Side-chain preferences of a minibinder against fungal LSm5

One lysine of the fungal U6 snRNA-associated Sm-like protein LSm5 meets the starting minibinder in three ways: through its backbone, its aliphatic stem and its charged tip. All structures and binding effects described here, however plausible, are computed rather than measured.

Target sequence: MASQLLPLELVDKCVGSRIWVVMKGDKEFSGTLVGFDDYVNMVLEDVTEYESTGEQVKLKKILLNGNNICMLIPGGDGPGNSAA

Starting binder, 82 residues: PYSKEDKKLIRKFVRDLMKEKGVKGIVKIKGYEIRIYLDDEDKMDYFIYRLAEFETKNLIPLPYIKMLDLSEYPENEEDDDN

A model of the two together, with the target as the first chain:
Amino acid sequence: MASQLLPLELVDKCVGSRIWVVMKGDKEFSGTLVGFDDYVNMVLEDVTEYESTGEQVKLKKILLNGNNICMLIPGGDGPGNSAA
Amino acid sequence: PYSKEDKKLIRKFVRDLMKEKGVKGIVKIKGYEIRIYLDDEDKMDYFIYRLAEFETKNLIPLPYIKMLDLSEYPENEEDDDN
Repeated sequence: MASQLLPLELVDKCVGSRIWVVMKGDKEFSGTLVGFDDYVNMVLEDVTEYESTGEQVKLKKILLNGNNICMLIPGGDGPGNSAA
Repeated sequence: PYSKEDKKLIRKFVRDLMKEKGVKGIVKIKGYEIRIYLDDEDKMDYFIYRLAEFETKNLIPLPYIKMLDLSEYPENEEDDDN
């Protein structure tokens, strides 16, 4: 039985870990995944928001709507952090 | 951005939650972003879950619900909300 939603198995593996979330539009977030629901609405904590301008905003928690998620990157700390 | 009427409903709902939980805070709305500054981090999950419920009941999309510490609120910052 397969759903064509975002891969819940991938999301489940990220619970308790840092993830990088790319949203529709120019918004990106990194944070620790606290939990998610069947629609991949996600709560992150210790969040860094990356504005399209390059500005970074710190948030305690955010709720992200699964319908707006384009990409999940396990272990990511956001754009520009891929260099060792 | 949110309509003036939708912003009024969101602000009222958030303020009512603050009264219900006895927490101090500020709500700022810019475009489709809702920033809620609270003086009690332990209450942030409650606001998130209640706002998700509010979205479903009122059919007002809340794509960005951002929880911040009230100590981080910029007292002199202007925004386009008010």

That lysine, Lys61, lies on a target strand that pairs with the binder's third strand, while the binder's second helix rests against the same stretch. Each step makes its swaps in the binder, working from the running best.

1. Serine in place of Pro1, glycine in place of Leu59, leucine in place of Met67 and glutamine in place of Leu68 give a far better predicted binder, which becomes the running best. Neither loop position, 1 or 59, steadily touches the target. On the third strand, Leu67 preserves the backbone pairing, while Gln68 trades packing against target Leu59 for a hydrogen bond to the backbone of target Lys58. Binder Glu41 and Asp69 gain salt bridges to target Lys60. These polar contacts may help, though no swap is isolated.

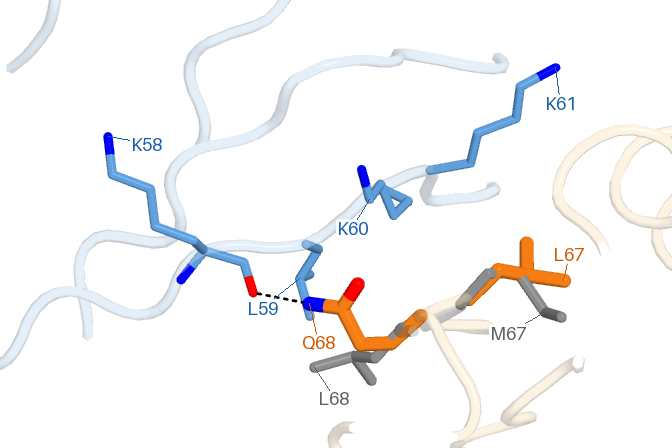
Leucine in place of Met67 and glutamine in place of Leu68 beside target Lys58 to Lys61, with old side chains gray, new ones orange and target residues blue. Here and below, any dashes link polar atoms that lie close in one sampled model; the text goes by what most predictions agree on, which may be fewer bonds.

2. With leucine in place of Met44, methionine in place of Leu67, glycine in place of Gln68 and aspartate in place of Glu72, the design is a far poorer predicted binder. It cannot be placed reliably on the target. Helical Met44 had lain against target Lys60 and Lys61, and flexible glycine may loosen the pairing strand.

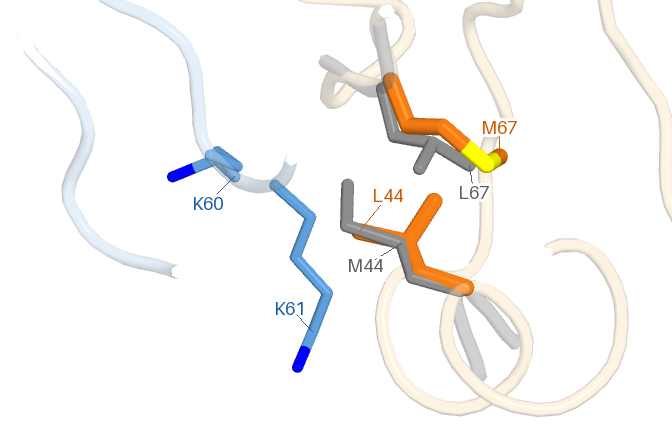
Methionine in place of Leu67 and leucine in place of Met44, near target Lys60 and Lys61.

3. Glycine in place of Glu41, alanine in place of Asp45 and isoleucine in place of Leu67 make a much poorer predicted binder, of uncertain pose. The helix loses the acids that paired with target Lys60 and Lys61, a plausible cause that cannot be separated from the strand swap.

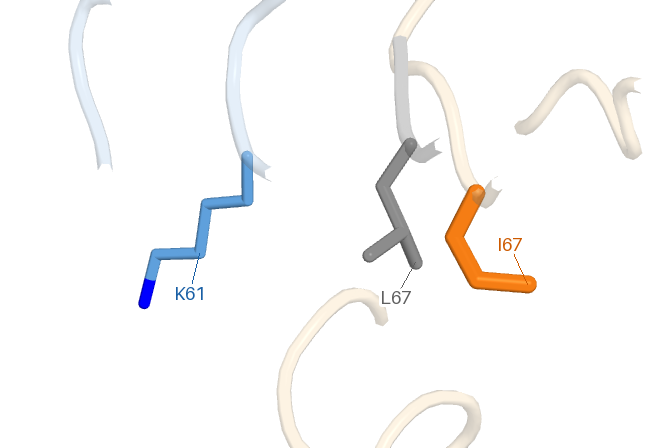
Isoleucine in place of Leu67, overlaid on the earlier pose beside target Lys61.

4. Lysine in place of Glu41 and tryptophan in place of Tyr64 yield a far poorer predicted binder, with no dependable docking. A positive charge replaces a partner of target Lys60, and the indole may be too large for tyrosine's place among target Met23, Lys27, Phe29 and Leu64.

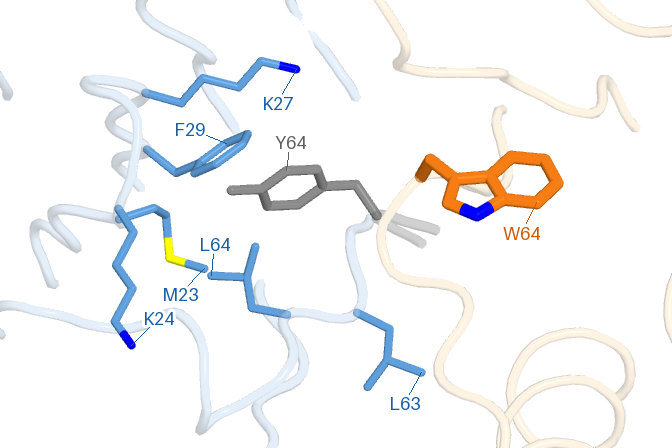
Tryptophan in place of Tyr64, overlaid on the earlier pose among target Met23, Lys27, Phe29 and Leu64.

5. The variant with methionine in place of Glu41, arginine in place of Glu55 and arginine in place of Lys66 is a poorer predicted binder. Arg55 gains hydrogen bonds to target Tyr39, Asn41 and Asn65, and Arg66 adds a salt bridge to target Glu51 while leaving target Ile62. However, position 41 loses its salt bridge and binder Leu67 its backbone pairing, which may outweigh the gains.

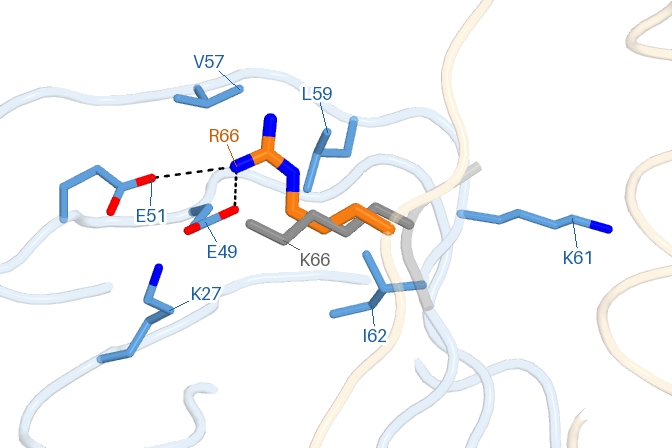
Arginine in place of Lys66, near target Glu49, Glu51, Leu59 and Ile62.

6. Isoleucine in place of Glu41, tyrosine in place of Met44, tryptophan in place of Ile65 and glutamate in place of Lys66 produce a far poorer predicted binder. Its placement is unresolved. Lys66 had paired with target Glu49, which glutamate should repel, and the new aromatic rings may crowd the target strand.

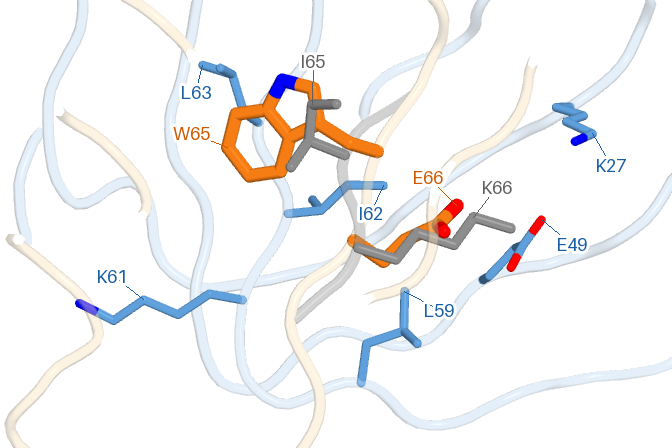
Glutamate in place of Lys66 and tryptophan in place of Ile65, overlaid on the earlier pose near target Glu49 and Leu63.

7. Methionine in place of Leu67 and phenylalanine in place of Gln68 give a poorer predicted binder. Met67 keeps leucine's contacts, whereas Phe68 rests on target Leu59 and gives up the hydrogen bond to target Lys58. That loss, or the ring's bulk, may be responsible.

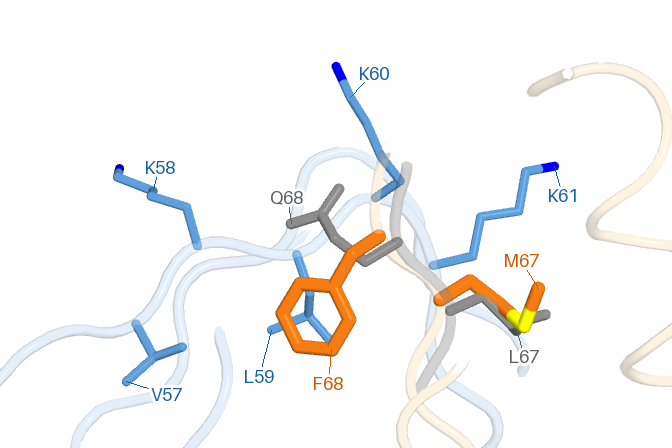
Methionine in place of Leu67 and phenylalanine in place of Gln68, along target Val57 to Lys61.

8. With glutamate in place of Asp45 and tyrosine in place of Leu67, the result is a much poorer predicted binder. Although its charge is unchanged, position 45 loses the salt bridge to target Lys61. Tyr67 only grazes the target, without backbone pairing, and binder Gln68 loses its hydrogen bond, suggesting that this end of the strand lifts away.

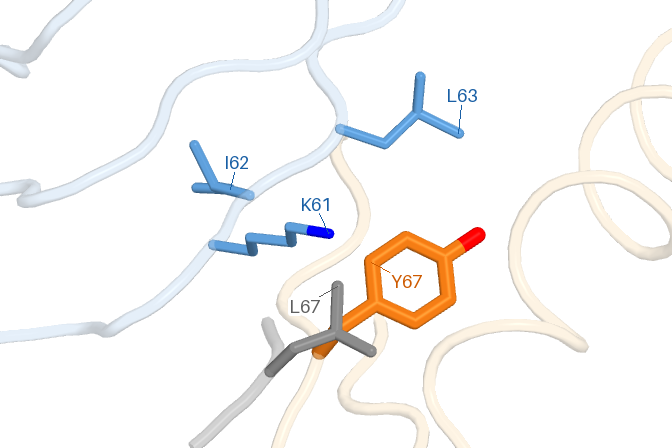
Tyrosine in place of Leu67, beside target Lys61, Ile62 and Leu63.

9. Methionine in place of Ile48 and tryptophan in place of Tyr64 make a far poorer predicted binder, lacking a reliable pose. Helical Ile48 had fitted against target Val43, Lys61 and Leu63, so both swaps alter hydrophobic contacts. Tryptophan is again suspect, as in step 4, but neither step tests it alone.

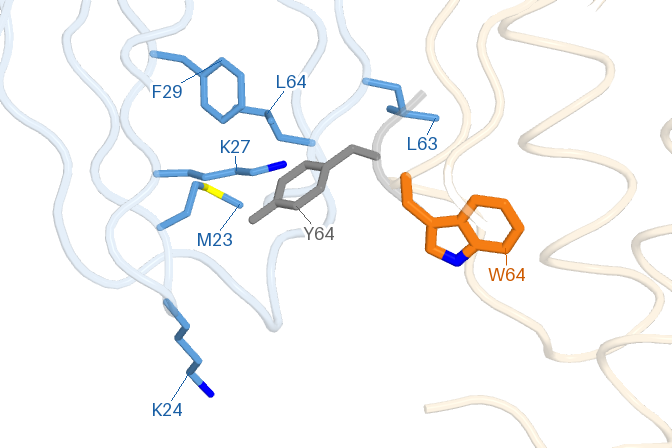
Tryptophan in place of Tyr64, superposed on the earlier pose near target Met23, Phe29 and Leu64.

10. Lysine in place of Arg35 and valine in place of Pro63 give a better predicted binder, the new running best. Unlike proline, valine has a backbone amide hydrogen, and this loop position now bonds to the backbone of target Asn65, plausibly extending the strand pairing. Binder Leu62 also bonds to that asparagine. Lys35, on the second strand, reaches target Leu59 and may contribute.

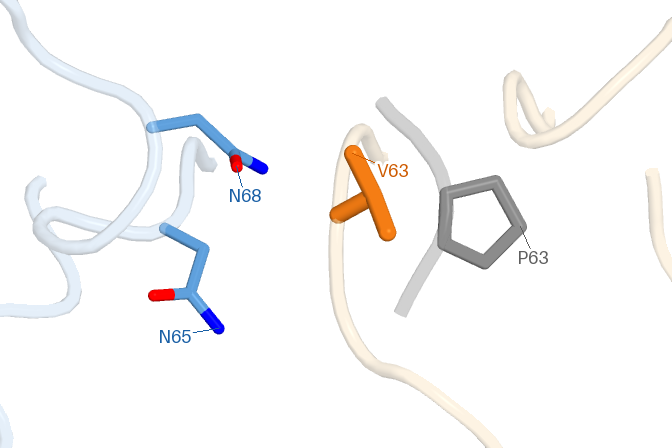
Valine in place of Pro63, near target Asn65 and Asn68.

11. Valine in place of Ile48, glutamate in place of Tyr49, leucine in place of Val63 and proline in place of Asp69 yield a far poorer predicted binder. No trustworthy pose emerges. The helix swaps may leave target Val43 poorly covered and facing a charge, while proline could distort the strand's end.

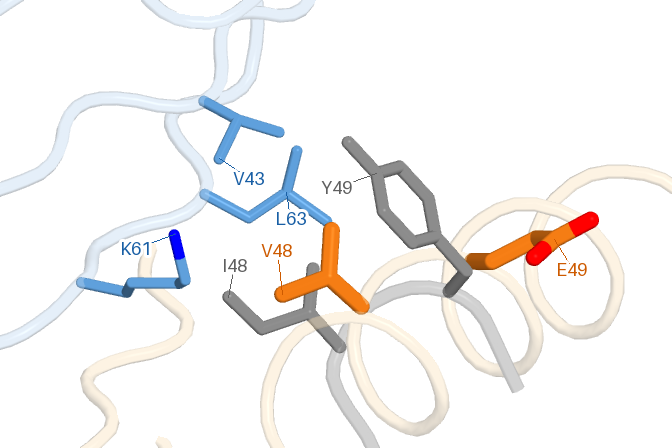
Valine in place of Ile48 and glutamate in place of Tyr49, near target Val43, Lys61 and Leu63.

12. The design with phenylalanine in place of both Tyr49 and Ala52, and glutamate in place of Lys57, is a poorer predicted binder. Along the helix, Phe49 loses contact with target Val43, Phe52 merely brushes target Asp37 and Asn41, and position 57 still has no steady partner. The added bulk apparently fails to replace the lost packing.

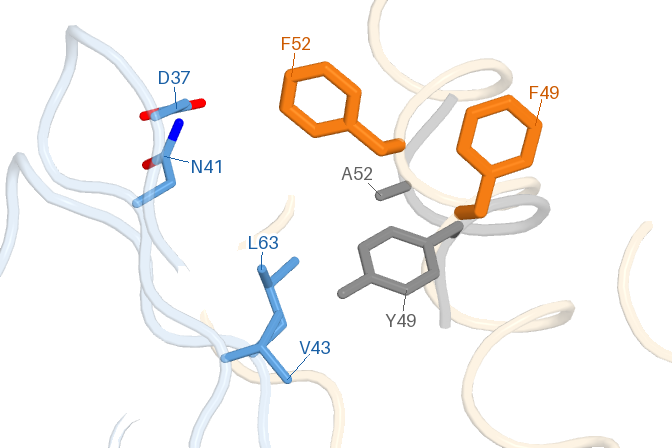
Phenylalanine in place of Ala52 and Tyr49, near target Asp37, Asn41 and Val43.

13. Valine in place of Leu62, methionine in place of Tyr64 and isoleucine in place of Asp69 produce a better predicted binder, and all three are carried forward. Val62 retains the backbone bond to target Asn65. Met64 keeps target Phe29 and Leu64 and exchanges Met23 for Ile62, which binder Ile48 now also meets. Flexible methionine may suit this hydrophobic patch, and the gain comes despite position 69 losing its salt bridge.

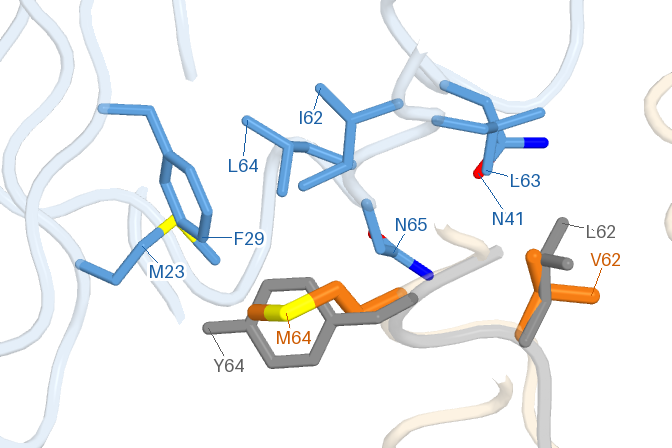
Methionine in place of Tyr64 and valine in place of Leu62, near target Phe29, Ile62, Leu64 and Asn65.

14. Glutamate in place of Tyr49, tryptophan in place of Ile65 and glutamate in place of Gln68 make a much poorer predicted binder. Trp65 keeps its backbone bond to target Leu63, but neither it nor binder Ile48 packs against that leucine any longer. Glu49 leaves target Val43 and Glu68 loses the bond to target Lys58, so any of the three may contribute.

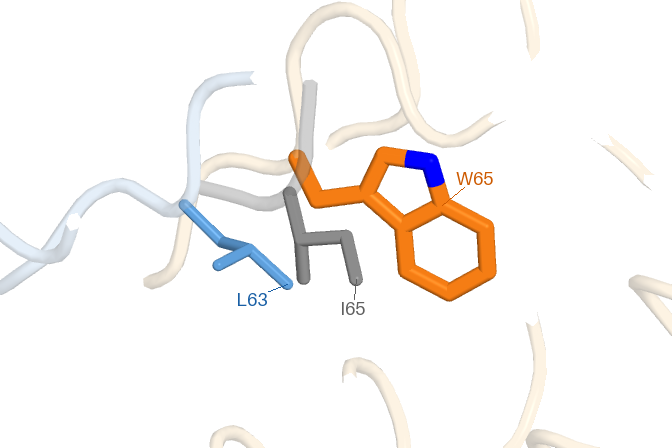
Tryptophan in place of Ile65, beside target Leu63.

15. With lysine in place of Ile48, serine in place of Thr56, arginine in place of Lys66 and asparagine in place of Gln68, the variant is a far poorer predicted binder. Its docking is uncertain. A charge facing target Ile62 and Leu63 is probably costly, and the smaller Ser56 and Asn68 may fall short of target Tyr39 and Lys58.

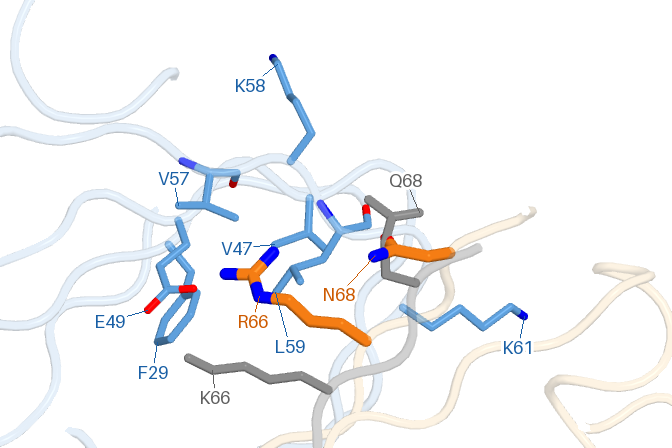
Arginine in place of Lys66 and asparagine in place of Gln68, overlaid on the earlier pose near target Glu49, Lys58 and Leu59.

16. Aspartate in place of Glu53 and leucine in place of Val62 give a comparable predicted binder, and the running best stands. Helical position 53 has no steady contact either way. Position 62 bonds to target Asn65 through its backbone, which probably explains the tolerance.

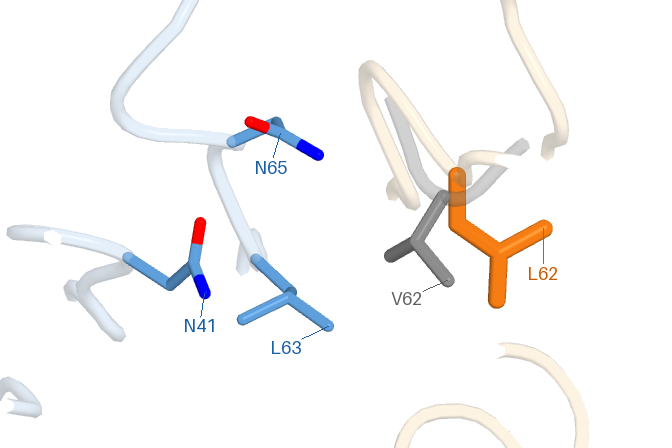
Leucine in place of Val62, near target Asn41, Leu63 and Asn65.

17. Glutamate in place of Val63, methionine in place of Leu67, leucine in place of Gln68 and aspartate in place of Ile69 leave a roughly equivalent predicted binder, which is not adopted. Backbone pairing persists. A hydrogen bond from Glu63 to target Asn68 and a salt bridge from Asp69 to target Lys60 may offset the lost bond to target Lys58.

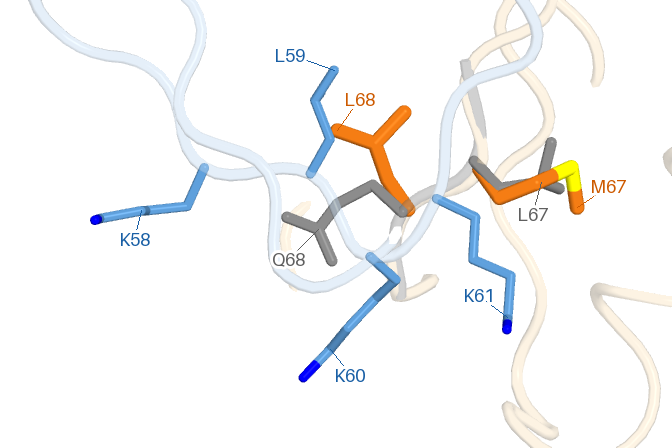
Methionine in place of Leu67 and leucine in place of Gln68, along target Lys58 to Lys61.

The best design overall carries the swaps of steps 1, 10 and 13. It is a far better predicted binder than the start, with a confidently modelled interface.

Final sequence: SYSKEDKKLIRKFVRDLMKEKGVKGIVKIKGYEIKIYLDDEDKMDYFIYRLAEFETKNGIPVVMIKLQILSEYPENEEDDDN

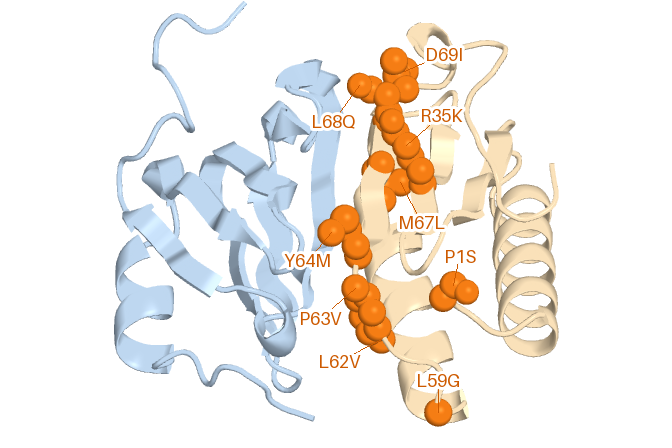
The final complex, with the target pale blue, the binder pale orange and side chains that differ from the start as orange spheres.

The predictions favor a binder whose backbone at positions 63, 65 and 67 pairs with the target from Lys60 to Asn65. The preferred side chains along this stretch are valine rather than proline at 63, methionine at 64, isoleucine at 65, lysine at 66 facing target Glu49, leucine or perhaps methionine at 67, and glutamine at 68. On the helix, they favor Glu41 and Asp45 opposite target Lys60 and Lys61, with Met44 alongside, and Ile48 and Tyr49 over the hydrophobic patch of target Val43, Ile62 and Leu63. Because the swaps come in groups, each preference remains an inference. With that caution, the predictions argue against removing those two helix acids, placing charges at 48 or 49, reversing the charge at 66, and introducing tryptophan at 64 or 65 or aromatic rings at 67 or 68.